Side-chain swaps in a minibinder against type III pantothenate kinase

The target is a bacterial type III pantothenate kinase.

Target sequence: MVPPLNSALVQAIERYFDREPLVVGPGVKTGLKIHYRDPKEVGADRIVAAMAAFKKYGGPLIIIDFGTGTTYDVVSKEGDYLGGAIAPGMGISVEALYERAARLQRVELKAPATVIGRTTAESMQAGIIFGFTAQVEGMVDRIRKELGAQARVIATGGFAGLIAAQTPVIELVDQRLMLEGLRLIYDMNV

Starting binder sequence: MVEQLLAILDQAEVEFDEDGEIFVIFPNEDEDGNPIENVAFDYKVKDEDEADELFEGFKEFVRRQQ

Structure prediction before any mutation:
Amino acid sequence: MVPPLNSALVQAIERYFDREPLVVGPGVKTGLKIHYRDPKEVGADRIVAAMAAFKKYGGPLIIIDFGTGTTYDVVSKEGDYLGGAIAPGMGISVEALYERAARLQRVELKAPATVIGRTTAESMQAGIIFGFTAQVEGMVDRIRKELGAQARVIATGGFAGLIAAQTPVIELVDQRLMLEGLRLIYDMNV
Amino acid sequence: MVEQLLAILDQAEVEFDEDGEIFVIFPNEDEDGNPIENVAFDYKVKDEDEADELFEGFKEFVRRQQ
Repeated sequence: MVPPLNSALVQAIERYFDREPLVVGPGVKTGLKIHYRDPKEVGADRIVAAMAAFKKYGGPLIIIDFGTGTTYDVVSKEGDYLGGAIAPGMGISVEALYERAARLQRVELKAPATVIGRTTAESMQAGIIFGFTAQVEGMVDRIRKELGAQARVIATGGFAGLIAAQTPVIELVDQRLMLEGLRLIYDMNV
Repeated sequence: MVEQLLAILDQAEVEFDEDGEIFVIFPNEDEDGNPIENVAFDYKVKDEDEADELFEGFKEFVRRQQ
């Protein structure tokens, strides 16, 4: 089912661009077998990125998207979407910290020299950067143990580069997963 | 409807494939928090500046649909 605003958007695109757009929603073909208990619960974005990564790199895979949320998506060696995890994004986590603590000022998001901060700014940087890095390392370790395989780790999203610089667990950053995936899905469905 | 559409377009992200012909609009959510699905279509743009100009022109087109 297409939301009413999507229909208005489609009609506007058709009139202005003279193109028939594809709405990337629950009903599109993705080429992945989805093991979620209700496949419709998985956001199309997660499936699109996972499919693109599988086509590009093979499986087994862990795809980490550092977007609005931090998502972990797992694809088997055979190309089955096994599920994943959703954690708060770095952006909303940082904003929550500033919102809840009156004495905290905004800081540049970069890794400090040491994990034990000697100023409030260093403490915030350490907690944010090294904390999210530790989350990634811990989640990947848990997922690999559950799979019984050394899944490759591909990261994407706005903060991927920052975290990938802190850990070898992220094999590479691919910022084109969503766009390439949407191209592939467009070709499958049009 | 025009006002609601403009609101999501003002917050939307746009991506294009510089090696291909796909243009994607990421509208995110409406004002009630309902997800708005991404839309993709064949449209060739030369670079990011052209994509930005096209998207701004598109928003102006929508604004005039009252």

All structures and effects here are computed rather than measured, and each comparison rests on how a prediction rates the modelled interface.

The first variant combines the binder swaps D17V and A40S and ranks level with the starting design, which stays the baseline. V17 gives up a salt bridge to target R176 and contact with target L179. S40 keeps the hydrogen bond to target L22, which runs between backbones. The salt bridge seems dispensable, though a new one from binder E21 to target R183 may compensate.

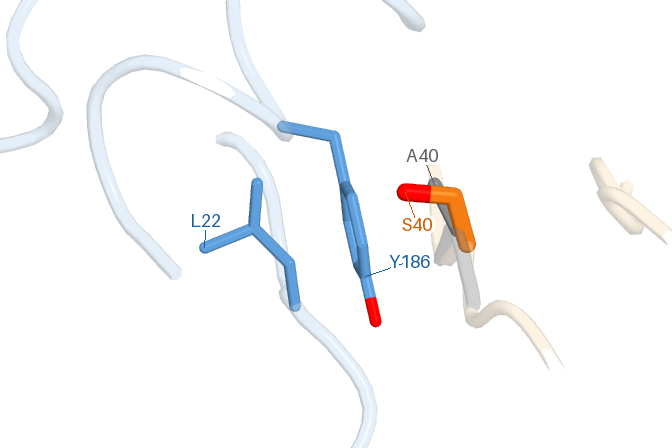
A40S beside target L22 and Y186, with the old side chain gray, the new one orange and target residues blue. Each close-up shows one of several predicted models, with close polar atoms joined by dashes; the text goes by what most predictions agree on, which may be fewer bonds.

E37V is predicted to weaken binding. The binder's loop glutamate lies against target N6, V23 and G25, with a backbone hydrogen bond to N6. Valine only grazes target V24 and A44, and neighboring binder I36 leaves target L5. A branched, nonpolar residue may suit this loop poorly.

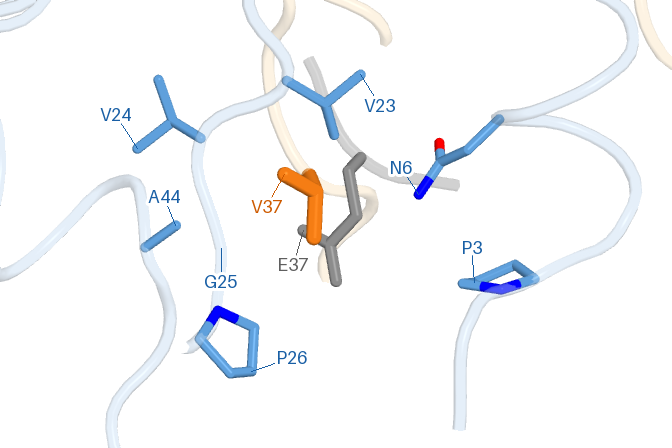
E37V among target N6, V23, V24, G25 and A44.

E37K, a charge reversal at the same position, ranks lower than the baseline. Lysine loses the same glutamate contacts and merely brushes target M178 and L182. Both replacements remove an acid, which suggests that one helps seat the loop. E37 stays.

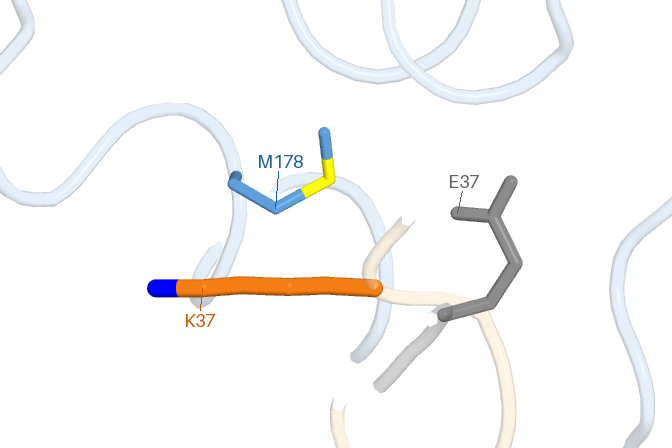
E37K near target M178, with the old binder overlaid on the new pose.

The pair E15S and D42Y is disfavored by the calculation. S15, in the binder's first strand, gains hydrogen bonds to target R176 and R183. Y42, in the third strand, still touches target Y186 but cannot make the aspartate's salt bridge to target R183. That loss may outweigh the gains, but the swaps are not tested separately.

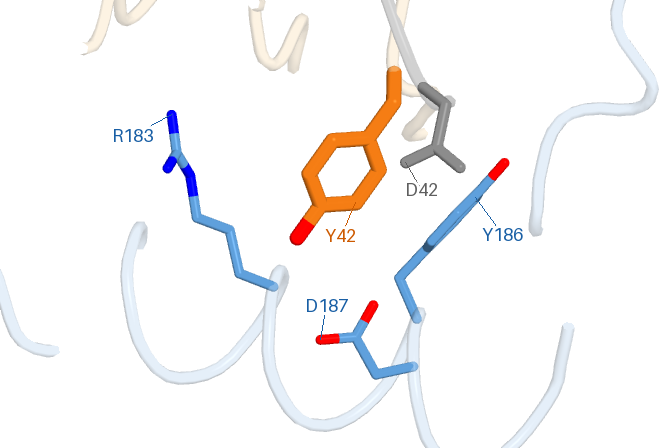
D42Y beside target R183, Y186 and D187.

K44P leaves predicted binding about unchanged and is not kept. This third-strand lysine has no lasting contact with the target, and proline only skims target R19, consistent with a peripheral position.

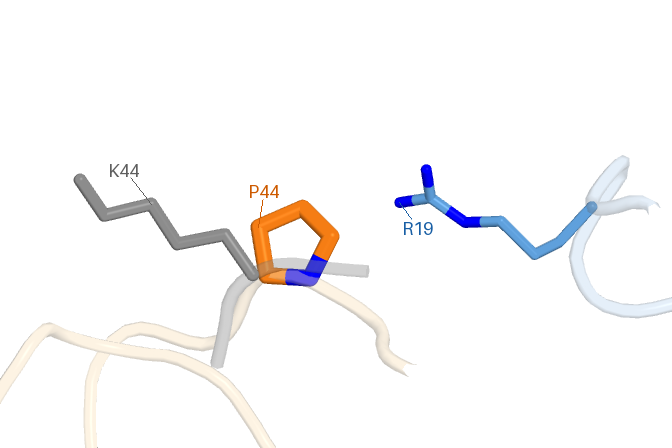
K44P near target R19, with the old binder overlaid on the new pose.

F61Y is predicted to strengthen binding. The ring, on the binder's second helix, stays against target Y16 while exchanging target R15 for A12. Tyrosine preserves aromatic packing and adds a hydroxyl that may suit a partly exposed site. Elsewhere, binder F23 gains contact with target R183 and Y186, but similar shifts occur in variants that bring no improvement. Y61 enters the baseline.

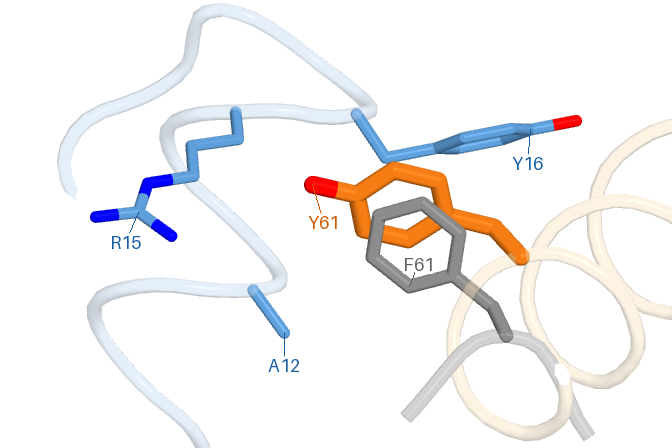
F61Y beside target A12, R15 and Y16.

With F23L, the binder is predicted to bind worse. Phenylalanine on the second strand spans target L182, R183 and Y186, whereas leucine reaches only the first two. The broader ring probably matters for its contact with the target tyrosine, and it is retained.

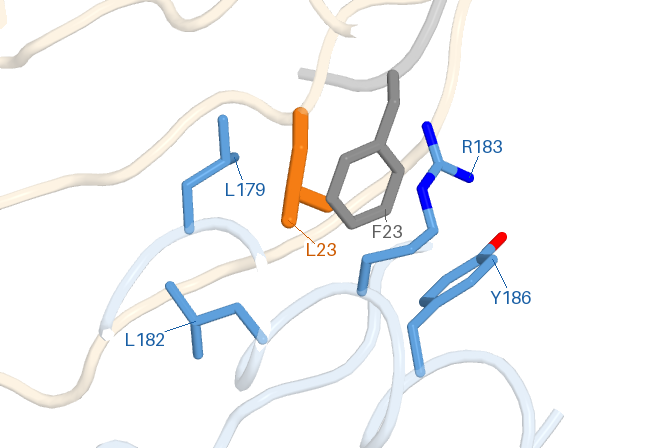
F23L facing target L179, L182, R183 and Y186.

V62L ranks lower and is dropped. Either side chain at this second-helix position makes only glancing contact with target A12, so the local contacts do not explain the result.

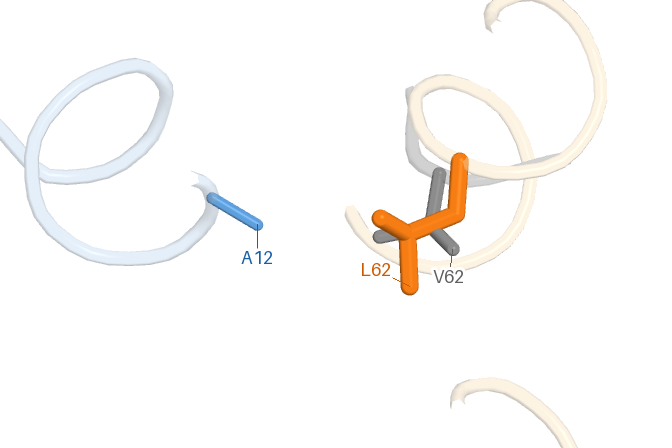
V62L next to target A12.

The calculation for N38F disfavors the swap. The third-strand residue keeps its backbone pairing with target V24, and the ring reaches target A44, D45 and M178 as well as L182. However, binder E29, I36 and E37 lose interactions with target T68, P3 and N6, respectively. In this baseline, fitting the ring may come at the expense of the preceding loop.

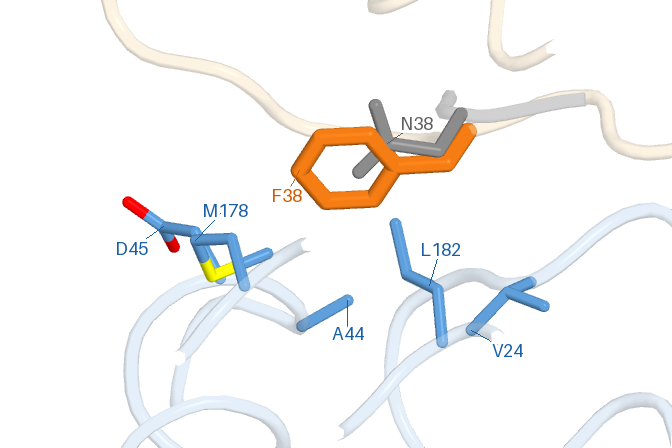
N38F among target V24, A44, D45, M178 and L182.

Y43F is predicted to weaken binding greatly. Without its hydroxyl, this third-strand ring still meets target F17 but no longer target R19, and the binder's loop loses the same interactions with target T68, P3 and N6. The polar tip may help position the binder, though the small local change does not fully explain so large an effect.

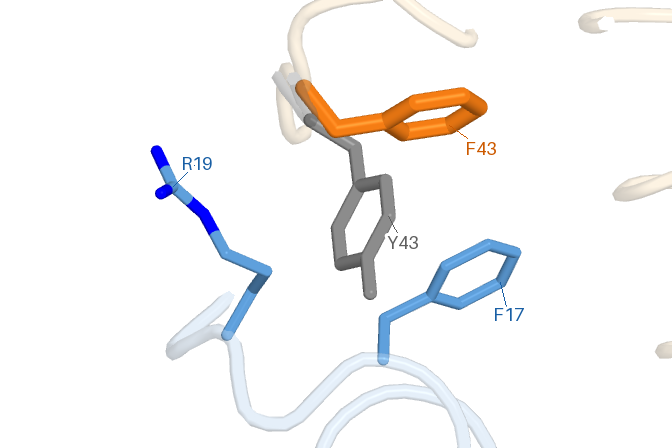
Y43F beside target F17 and R19.

A variant carrying F23R and F41L ranks far lower. In the baseline, binder F23 covers target L182, R183 and Y186, while binder F41 rests against target I13, F17 and P21. The variant cannot be placed reliably on the target, so its contacts are unknown. Removing rings from two hydrophobic patches at once is a plausible cause.

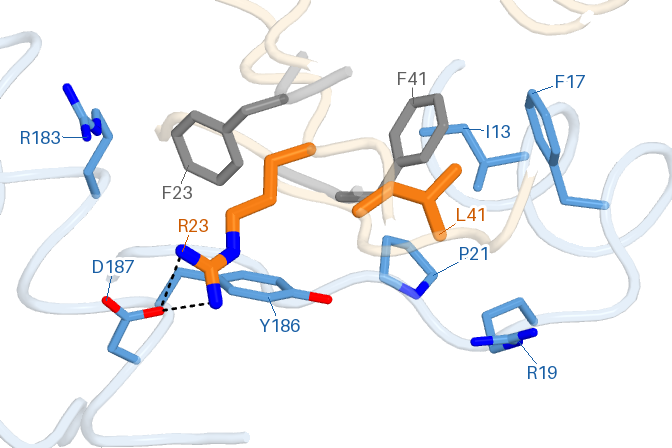
F41L and F23R with target I13, F17, P21, R183 and Y186.

Together, I25V, A40I and D42K are predicted to bind better. V25, on the second strand, keeps its contacts with target L179 and L182. I40 preserves the backbone pairing with target L22 and adds packing against target L22, V24, L182 and Y186, apparently filling space that alanine leaves open. K42 trades a salt bridge with target R19 for one with target D187, despite lying near the like charge of target R183. The added hydrophobic contact is a likely contributor, but no swap is isolated. All three join the baseline.

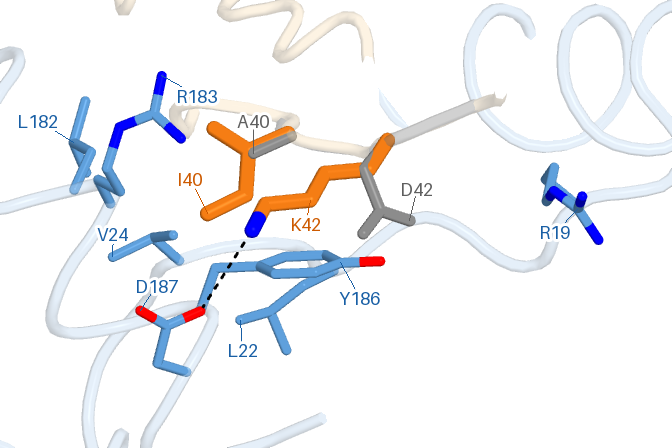
A40I and D42K with target R19, L22, V24, L182, R183, Y186 and D187.

E37D combined with N38F is favored by the calculation. The shorter acid retains the backbone hydrogen bond to target N6 and touches target V24 as well as V23 and G25. F38 again reaches target A44, D45, M178 and L182, and binder N28 gains a hydrogen bond to target D45. Unlike with N38F alone, the loop keeps its hold. Aspartate may make room for the ring, although the three swaps just adopted could also account for the difference. Both are carried forward.

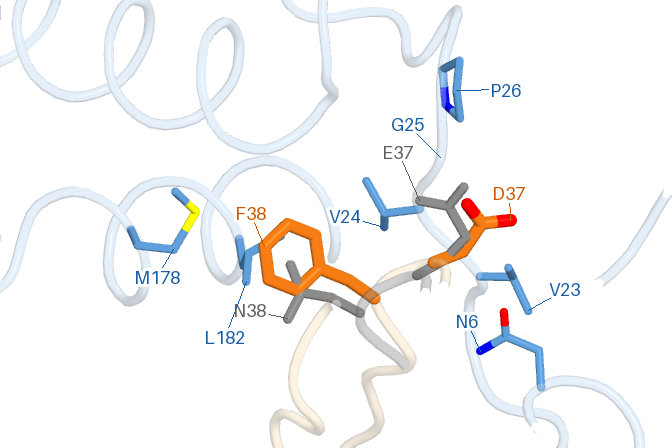
N38F and E37D with target N6, V23, V24, G25, M178 and L182.

The combination of F23Q, E29R and F58L is predicted to bind much worse. Q23 hydrogen bonds to the backbone of target L179 but gives up packing against target L182 and Y186. On the second helix, L58 loses target I13 and a backbone hydrogen bond to target Y16. In the loop, R29 loses only a faint contact with target T68. The missing rings are the likelier cause, though their shares cannot be separated.

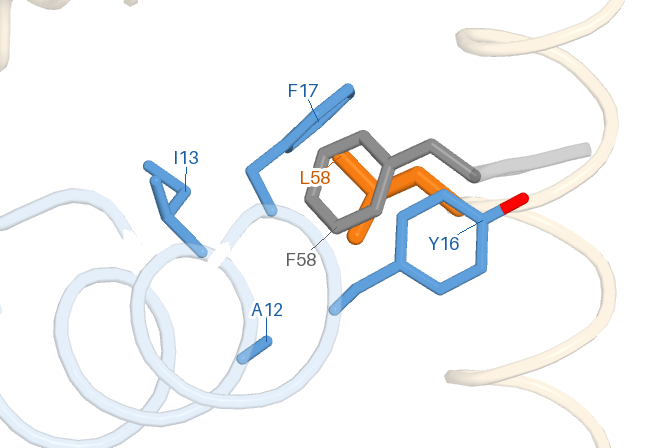
F58L facing target A12, I13, Y16 and F17.

Q4E with I40V ranks lower than the baseline. Position 4, on the binder's first helix, touches target L5 either way. V40 keeps the backbone pairing but falls short of target V24. This fits a preference for the fuller isoleucine, although the added charge at position 4 may also matter.

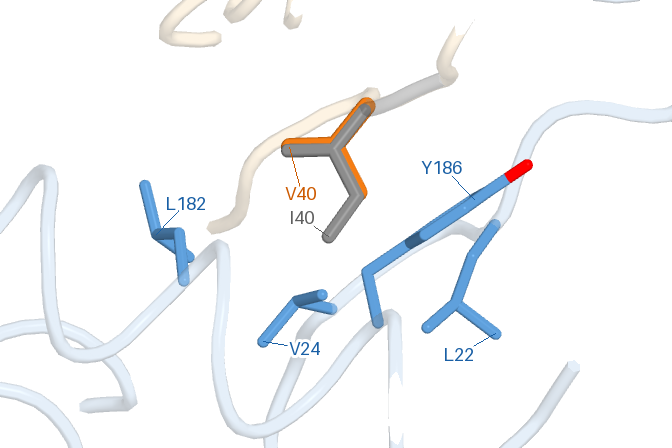
I40V among target L22, V24, L182 and Y186.

Making E15D, F23L and Y43E at once is strongly disfavored by the calculation. D15 maintains salt bridges to target R176 and R183, while L23 loses target L179. E43 forms a salt bridge to target R19 but abandons target F17. The new charge pair apparently cannot replace aromatic packing, in keeping with the earlier single swaps at binder positions 23 and 43.

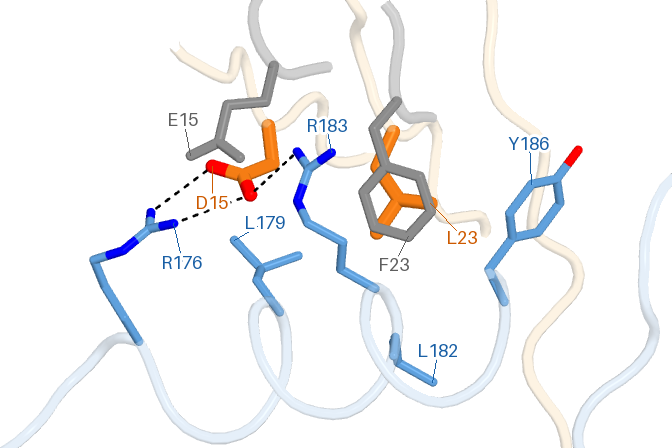
F23L and E15D with target R176, L179, L182, R183 and Y186.

The best design overall carries I25V, E37D, N38F, A40I, D42K and F61Y. It ranks far higher than the start, and its interface is predicted with confidence.

Final binder sequence: MVEQLLAILDQAEVEFDEDGEIFVVFPNEDEDGNPIDFVIFKYKVKDEDEADELFEGFKEYVRRQQ

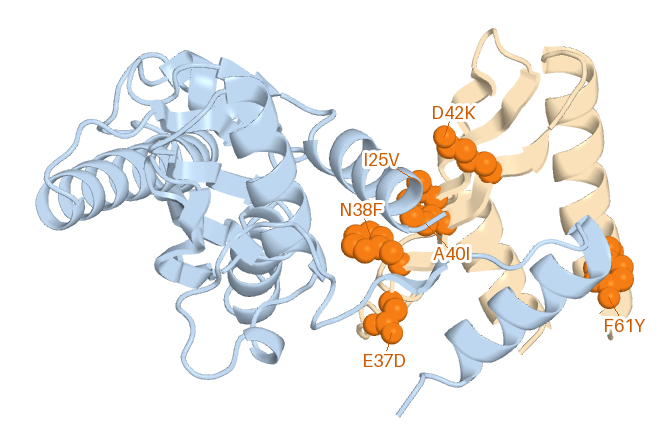
The whole final complex, with the target pale blue, the binder pale orange and side chains that differ from the start as orange spheres.

The predictions favor a binder strand that pairs its backbone with target V24 and L22 through positions 38 and 40, flanked by hydrophobic packing. On one side, binder F23, V25 and I40 cover the surface around target L179, L182 and Y186, with a ring preferred at 23 and isoleucine apparently preferred over smaller residues at 40. On the other, binder F41, Y43, F58 and Y61 form an aromatic face against target A12, I13, Y16 and F17. Single swaps support tyrosine over phenylalanine at both 43 and 61, while the evidence for 41 and 58 comes only from combined swaps.

The calculations also favor an acid at binder position 37, and favor phenylalanine at 38 only in the setting that includes D37, V25, I40 and K42. Charged partners complete the modelled interface, with binder E15 near target R176 and R183 and binder K42 near target D187. The changes they argue against are valine or lysine at 37, leucine at 62, bulk that dislodges the loop, and giving up interface rings for smaller or polar side chains, even when a new hydrogen bond or salt bridge appears.